# Side-chain replacements in a minibinder for a Spirosoma plasmid stabilization protein

Target, a plasmid stabilization protein from Spirosoma (possibly a single domain of it): MTVNNWELLYSDNFLEELAAIQQYVSQFSSVRARKLTSGIMSFTVNKIPLNPHAYVEYTIMKTPDAIYRRALYKHDYAIVYKIQMDSLLFLDVYHTSRNKDV

Starting binder, 92 residues: RPFSFRRILRRLELLARFLRGTPDGRAVRRARRALRPRPDIESPEEFRRAAERISLRDPFRAVFYYDPERDAYVLRFFDPERGIRPIAIEVA

A model of the two together, with the target as the first chain:
Amino acid sequence: MTVNNWELLYSDNFLEELAAIQQYVSQFSSVRARKLTSGIMSFTVNKIPLNPHAYVEYTIMKTPDAIYRRALYKHDYAIVYKIQMDSLLFLDVYHTSRNKDV
Amino acid sequence: RPFSFRRILRRLELLARFLRGTPDGRAVRRARRALRPRPDIESPEEFRRAAERISLRDPFRAVFYYDPERDAYVLRFFDPERGIRPIAIEVA
């Protein structure tokens, strides 16, 4: 049994980017699109919160306490989130072939 | 970003879609259904009252508040009886 106390907060940008990913993939397979977005959500709900500080710093948003993190889902999708006092704020999701280092 | 009830409903739809088949997704979907038949809610205060009325009718609680650290309005869902961690969305 895995229990943690993190509140999970989803930003507008995260939800819209995940919707865009689902829309793109659904052109090829609606089944794959739903599995992908469900898998990403499961990763944000069930895996990242087990140890949010274990994932690498998101270097575009450096801070002294490295509170912005970047976690990879199945090597293909990056999830960017912010560690707050009692919550994890999910900020962005993108395919790693898309360069987000602007 | 200005307050928009339509954007709140969009965020609830997306969250419910992506959490389909989970207790959190079912709770979000119930809240969205409770809100959809209302006439246009035009202010954060009107929306806060609507969210409170959902919490009075449903074991899953919904709380709407302004978070000054995020400079954003937040809609938070949680089930205090199960001890499951809360889930929330930014809605403005």

The site on the target combines a strand edge, E7 to Y10, with a helical surface that has acidic D12 and E16 beside nonpolar L15, L18, A19 and M41. The binder's third strand pairs with that edge, forming backbone hydrogen bonds from positions 86, 88 and 90 to target L8 and Y10. Its first helix lays L14, L15, F18 and L19 on the nonpolar patch and turns arginines toward the acids.

All structures and binding changes here come from a computational model that rates predicted interfaces, and none is measured. Each variant is built on and compared with the reference, the best design up to that point.

## R17S/F78Y/A88G

Binder A88 pairs with the backbone of target L8 and Y10 and rests against L9. R17 only grazes target Q22, and F78 has no lasting contact.

Computed binding goes up, and this variant becomes the reference. G88 keeps the backbone bonds without touching target L9, while binder E90 adds a backbone bond to target D12. Neither S17 nor Y78 engages the target. Removing the methyl group may let the strands settle together, though the gain cannot be assigned to one replacement.

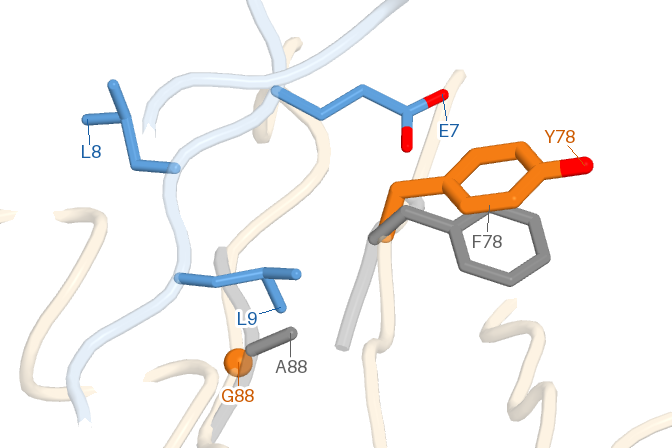
A88G and F78Y near target E7, L8 and L9, with old side chains in gray, new ones in orange and target residues in blue. Dashes in these pictures mark polar contacts in a single prediction; a bond that most other predictions lack is treated as absent in the text.

## D24P/I89D/V91I

In the binder, D24 brushes target V45, I89 lightly meets target L9, Y10 and L15, and V91 lies against target D12.

The variant ranks far worse, and the model cannot place it reliably. Aspartate brings a charge into largely nonpolar surroundings, and proline could disturb the second helix. Either is a plausible cause.

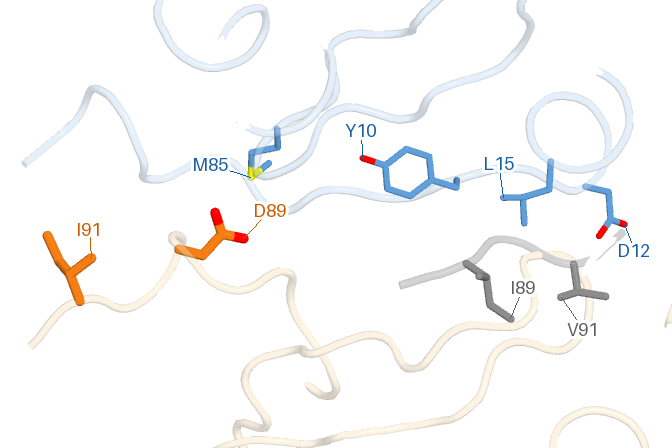
I89D and V91I laid onto the reference pose, near target Y10, D12, L15 and M85.

## R11H/I89L/E90K

Binder R11 lies across target D12, L15 and E16 and forms salt bridges with both acids. I89 makes only glancing contacts, while E90 bonds to the backbone of target Y10 and D12 and touches target L89.

These replacements are expected to reduce affinity sharply. The binder shifts, and H11 keeps its neighbors but has a hydrogen bond to target E16 in place of the salt bridges. K90 loses its hold, and the new leucine just reaches target N46. Lost strand pairing may contribute, although the reason a side-chain change breaks backbone bonds is unclear.

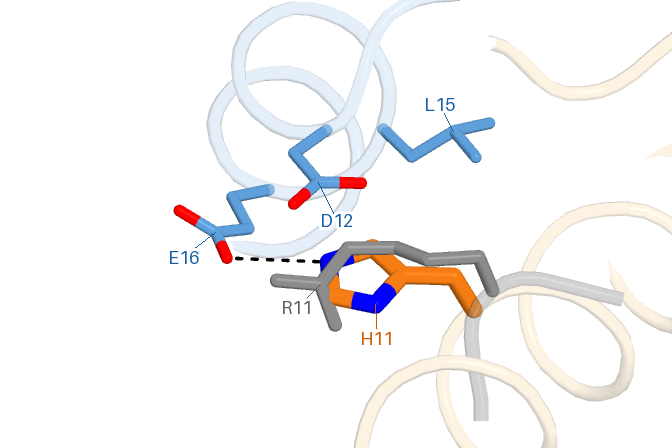
R11H beside target D12, L15 and E16.

## L15I/R85L

Binder L15 sits against target Y10 and L15. Binder R85 touches target L8 and hydrogen-bonds to the backbone of target W6 and V45.

By the score, the variant is much inferior. I15 keeps target L15 but loses Y10, and L85 makes no persistent contact. Leucine's side chain cannot donate hydrogen bonds as arginine's does, and isoleucine's early branch may fit the aromatic ring less well.

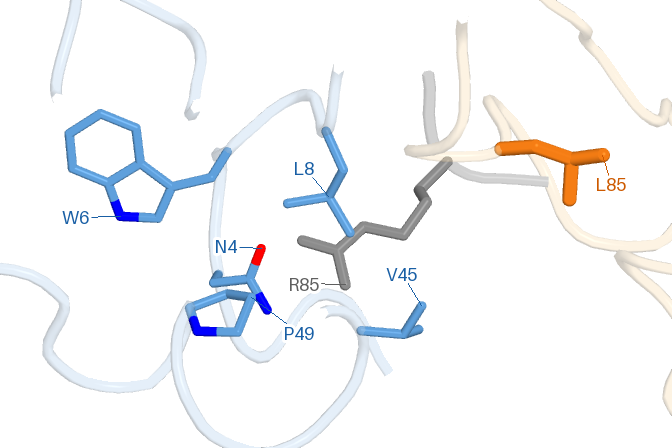
R85L among target N4, W6, L8, V45 and P49.

## L15F/F18Y

Binder F18 spans target L15, L18, A19, T37 and M41, and binder L15 covers the adjoining target Y10 and L15.

Computed binding falls steeply. In a shifted pose, F15 extends to target M41, while Y18 gains a backbone hydrogen bond with target S38 but leaves target L15 and A19. Binder L19 also loses target M41. The added bulk seems to displace the helix from a patch it already fills.

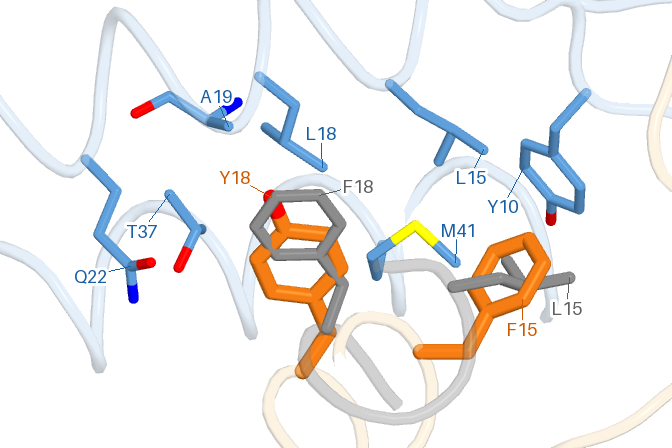
L15F and F18Y against target Y10, L15, L18, A19, Q22, T37 and M41.

## L15E/I87F/G88E

Binder L15 and I87 both touch target Y10, with the leucine also on target L15. Binder G88 pairs with the target's strand edge.

The variant ranks much worse and has no dependable predicted pose. E15 would put a charge in the nonpolar contact, F87 could crowd target Y10, and E88 would bring an acid near target E7. Their effects cannot be separated.

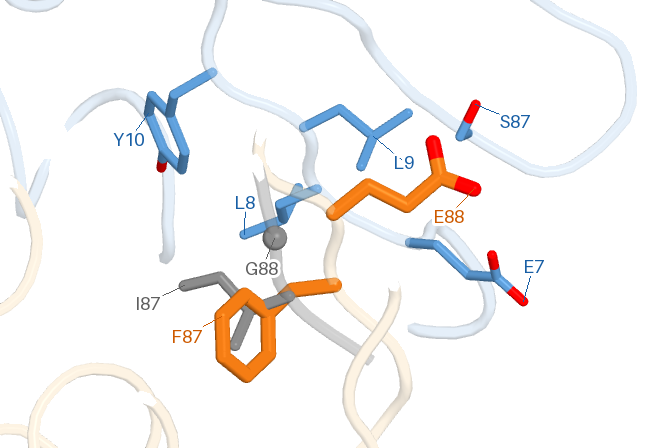
I87F and G88E laid onto the reference pose, near target E7, L8, L9, Y10 and S87.

## R70F/P86H/G88I

Binder R70 reaches from a loop to target L89. Binder P86 touches target E7 and bonds to the L8 backbone, next to the bonds made by G88.

This combination is expected to hurt binding badly, and no reliable complex emerges. Two larger side chains along the paired strand may obstruct the close approach it needs. The aromatic ring at 70 could also contribute.

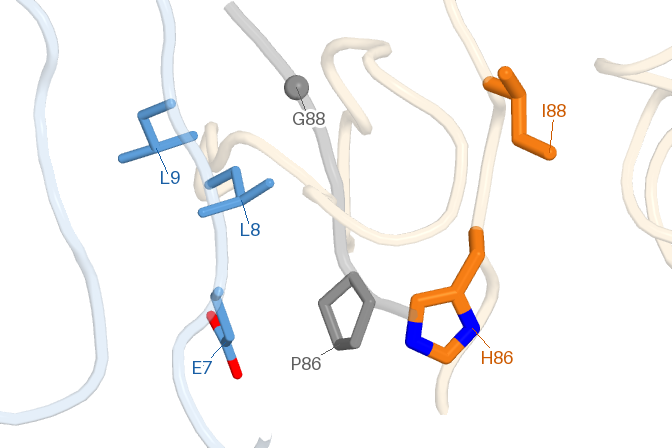
P86H and G88I laid onto the reference pose, beside target E7, L8 and L9.

## R11Y/F18L/L19V

All three positions are on the binder's first helix. R11 pairs with target D12 and E16, F18 covers the nonpolar patch, and L19 meets target M41.

The variant is far inferior by the score, with its placement left uncertain. Smaller side chains at 18 and 19 probably underfill the patch, while tyrosine at 11 removes a favorable charge.

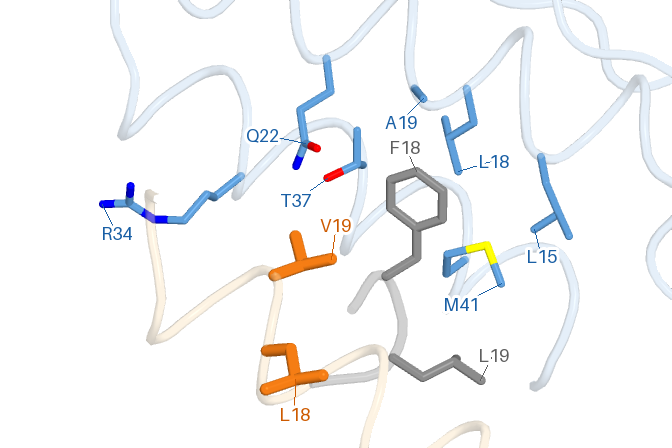
F18L and L19V laid onto the reference pose, near target L15, L18, A19, Q22, R34, T37 and M41.

## R11N/P86I/G88D

Binder R11 holds the two salt bridges to target D12 and E16, while P86 and G88 supply backbone bonds to target L8 and Y10.

Computed binding goes down. N11 hydrogen-bonds to target D12 and still touches target L15, but I86 disengages. D88 meets target L9 without the former backbone bonds and sits close to the like charge of target E7. Repulsion and lost strand pairing are likely contributors.

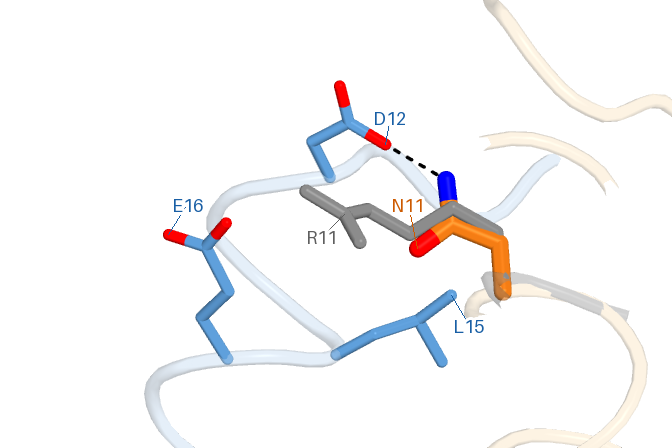
R11N beside target D12, L15 and E16.

## L19H/I87T

Binder L19 contacts target M41, and binder I87 contacts target Y10.

The pair is expected to reduce affinity greatly. H19 stays on target M41, but the pose changes: T87 leaves target Y10 for W6 and E7, hydrogen-bonding to the W6 backbone. Binder R85 loses target L8 and V45. The more polar side chains may hold the original nonpolar arrangement less well.

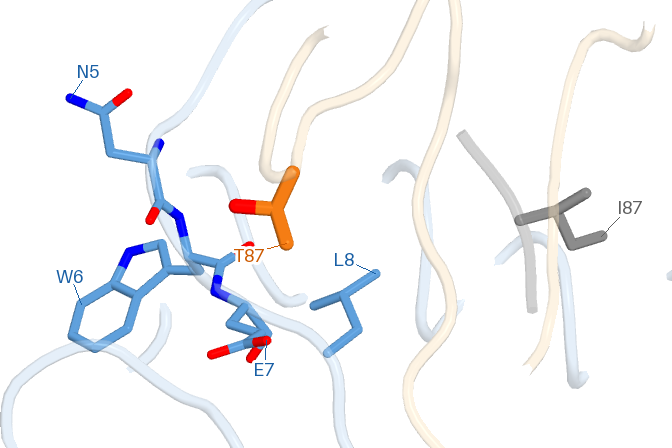
I87T near target N5, W6, E7 and L8, with the reference binder laid onto the new pose.

## P86S/V91A

Binder P86 rests on target E7 and pairs with the L8 backbone. V91, just past the strand, touches target D12.

The variant ranks better and takes over as the reference. S86 preserves both of proline's interactions, and A91 lets go of the target. Binder R70 moves from target L89 to L9 and hydrogen-bonds to target S87, although binder D67 now lies near the like-charged target E7. Serine may let the strand relax by removing proline's ring, but the trimmed side chain at 91 could matter too.

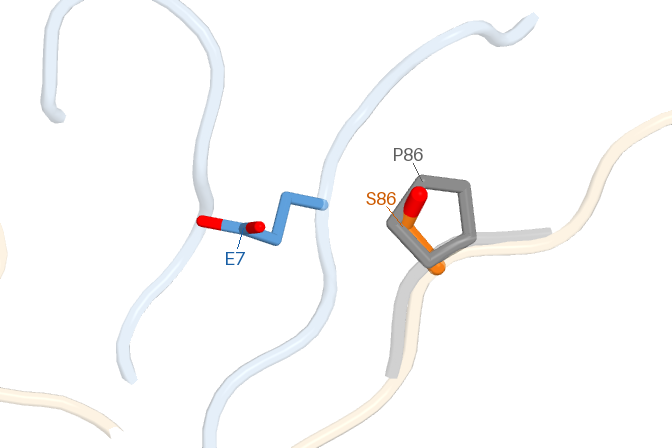
P86S beside target E7.

## R38S/R70K/E81A

Binder R70 now forms salt bridges with target E7 and D86, besides its contacts with target L9 and S87. Binder R38 and E81 are loop residues with no regular target partner.

Computed binding is essentially unchanged, so the reference stays. K70 keeps both salt bridges and touches target L9 and S87, without the hydrogen bond. The other two positions still make no contact. A long, positive side chain appears sufficient at 70.

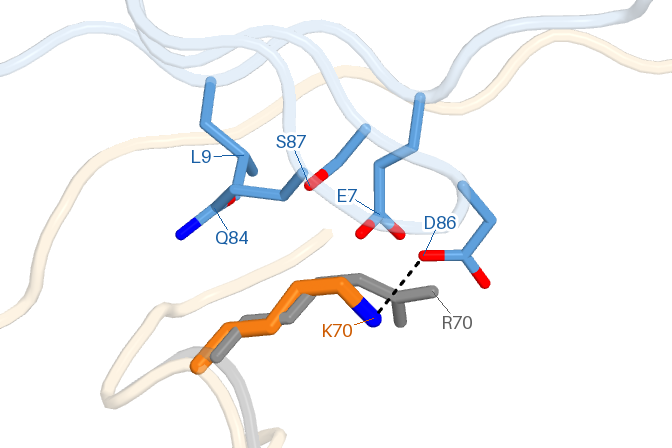
R70K among target E7, L9, Q84, D86 and S87.

## R11Q/I54V

In this reference, binder R11 lies against target D12 and L15 without a salt bridge. I54, in the binder's third helix, has no sustained target contact.

The variant ranks far worse, with no trustworthy pose. The contacts do not explain so large a loss. Removing the charge at 11 or loosening the binder's own packing at 54 could be involved.

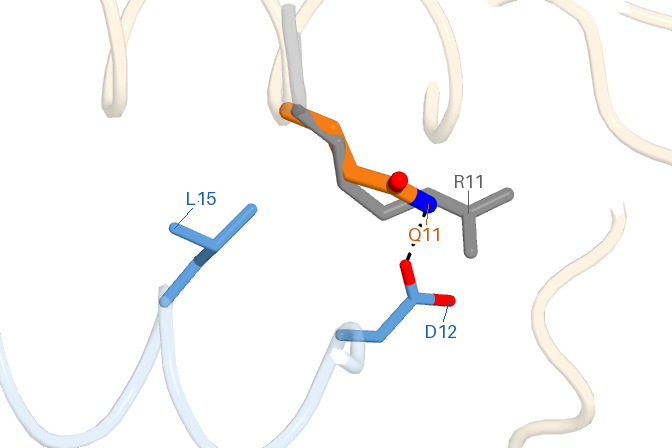
R11Q beside target D12 and L15.

## D40R/I89V

Binder D40 is in a loop with no stable target contact, and I89 skims target L9, Y10 and L15.

Computed binding drops heavily, and the model settles on no clear pose. Little direct contact is at stake, so the cause may be indirect, perhaps an effect of the charge reversal on the binder's fold.

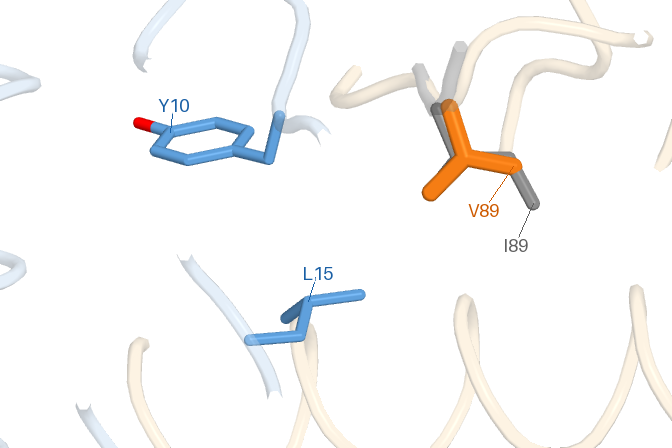
I89V near target Y10 and L15.

## R11Q/R70K

Binder R11 touches target D12 and L15, while R70 bridges target E7 and D86.

The variant ranks about level with the reference and is not carried forward. Q11 keeps both contacts, and K70 keeps both salt bridges. Position 11 thus seems not to need a charge in this reference, which casts suspicion on I54V, or its combination with R11Q, in the earlier loss.

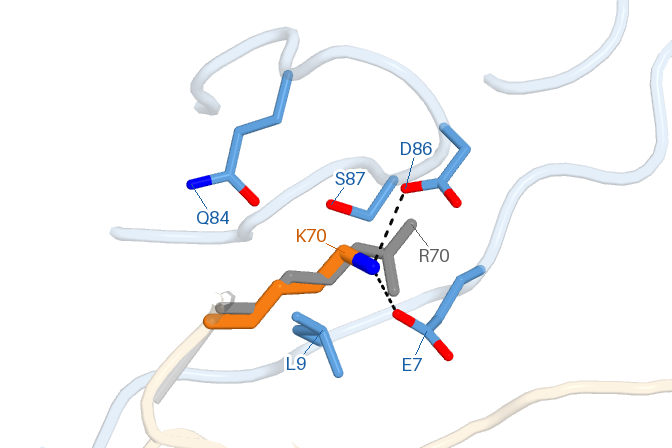
R70K among target E7, L9, Q84, D86 and S87.

## R11Q/E81A/I89V

Binder R11 rests on target D12 and L15, E81 has no target partner, and I89 lightly touches target L9, Y10 and L15.

Little change in affinity is expected, and the reference stands. Q11 retains its neighbors and adds a hydrogen bond to target D12. V89 still grazes target Y10 and L15, and A81 makes no contact. Since valine is tolerated here, D40R or the combination is the likelier source of the D40R/I89V loss.

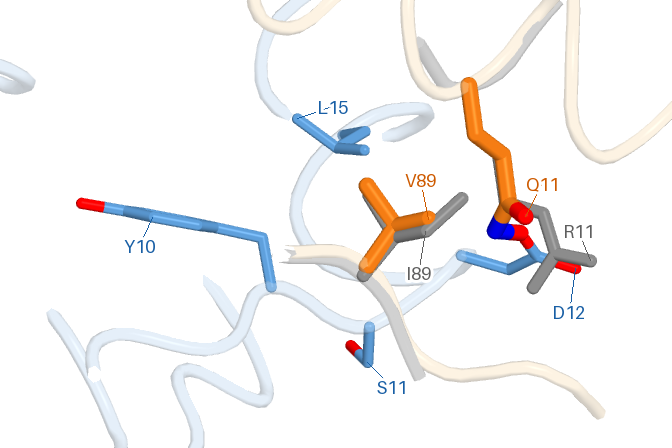
R11Q and I89V near target Y10, S11, D12 and L15.

## R11Q/E42L/A51E

Binder R11 contacts target D12 and L15. Neither E42, in a loop, nor A51, in the third helix, engages the target.

The score finds this variant greatly inferior. Q11 keeps its contacts and hydrogen-bonds to target E16, while L42 and E51 remain off the interface. Nothing in these contacts accounts for the drop. With R11Q tolerated twice, an effect of the other replacements on the binder's structure is plausible.

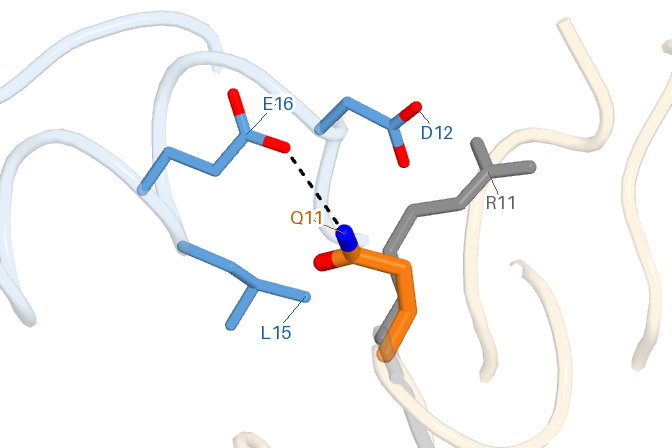
R11Q beside target D12, L15 and E16.

## The best design

The best design carries R17S/F78Y/A88G together with P86S/V91A. It ranks better than the starting binder, and its interface is predicted with confidence.

Final sequence: RPFSFRRILRRLELLASFLRGTPDGRAVRRARRALRPRPDIESPEEFRRAAERISLRDPFRAVFYYDPERDAYVLRFYDPERGIRSIGIEAA

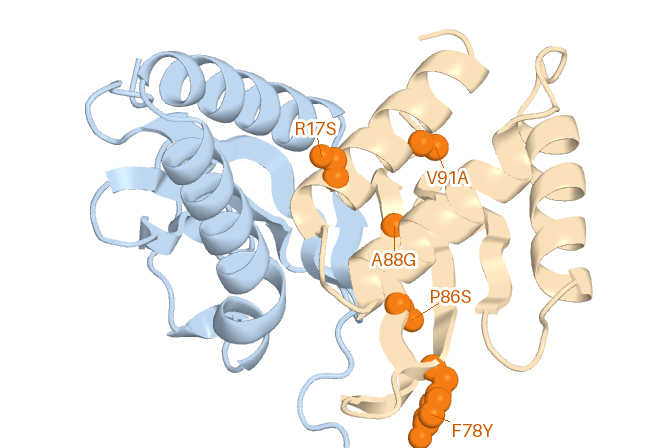
The final complex, with the target in pale blue, the binder in pale orange and side chains that differ from the start as orange spheres.

## What the predictions favor

The predictions favor a binder strand paired with target L8 and Y10 through positions 86, 88 and 90. Small residues suit the first two, serine at 86 and glycine at 88, with glutamate retained at 90 and isoleucine at 87 against target Y10. Bulky or acidic replacements at 88 appear only in variants that rank worse, and an acid there approaches target E7.

On the first helix, the preferred set is binder L15, F18 and L19, which, with L14, covers target Y10, L15, L18, A19, T37 and M41. Every variant that makes those three positions larger, smaller, differently branched or more polar ranks far worse, though always with more than one replacement involved.

Around this core, the model favors arginine or lysine at binder position 70 for target E7 and D86. Binder R10 pairs with target E16 in the final design, and position 11 accepts arginine or glutamine against target D12 and L15. Isoleucine or valine fits at 89, and R85 is best left in place on the evidence available. Positions off the interface also call for care, since variants carrying D40R, I54V or E42L/A51E lose much of their predicted binding.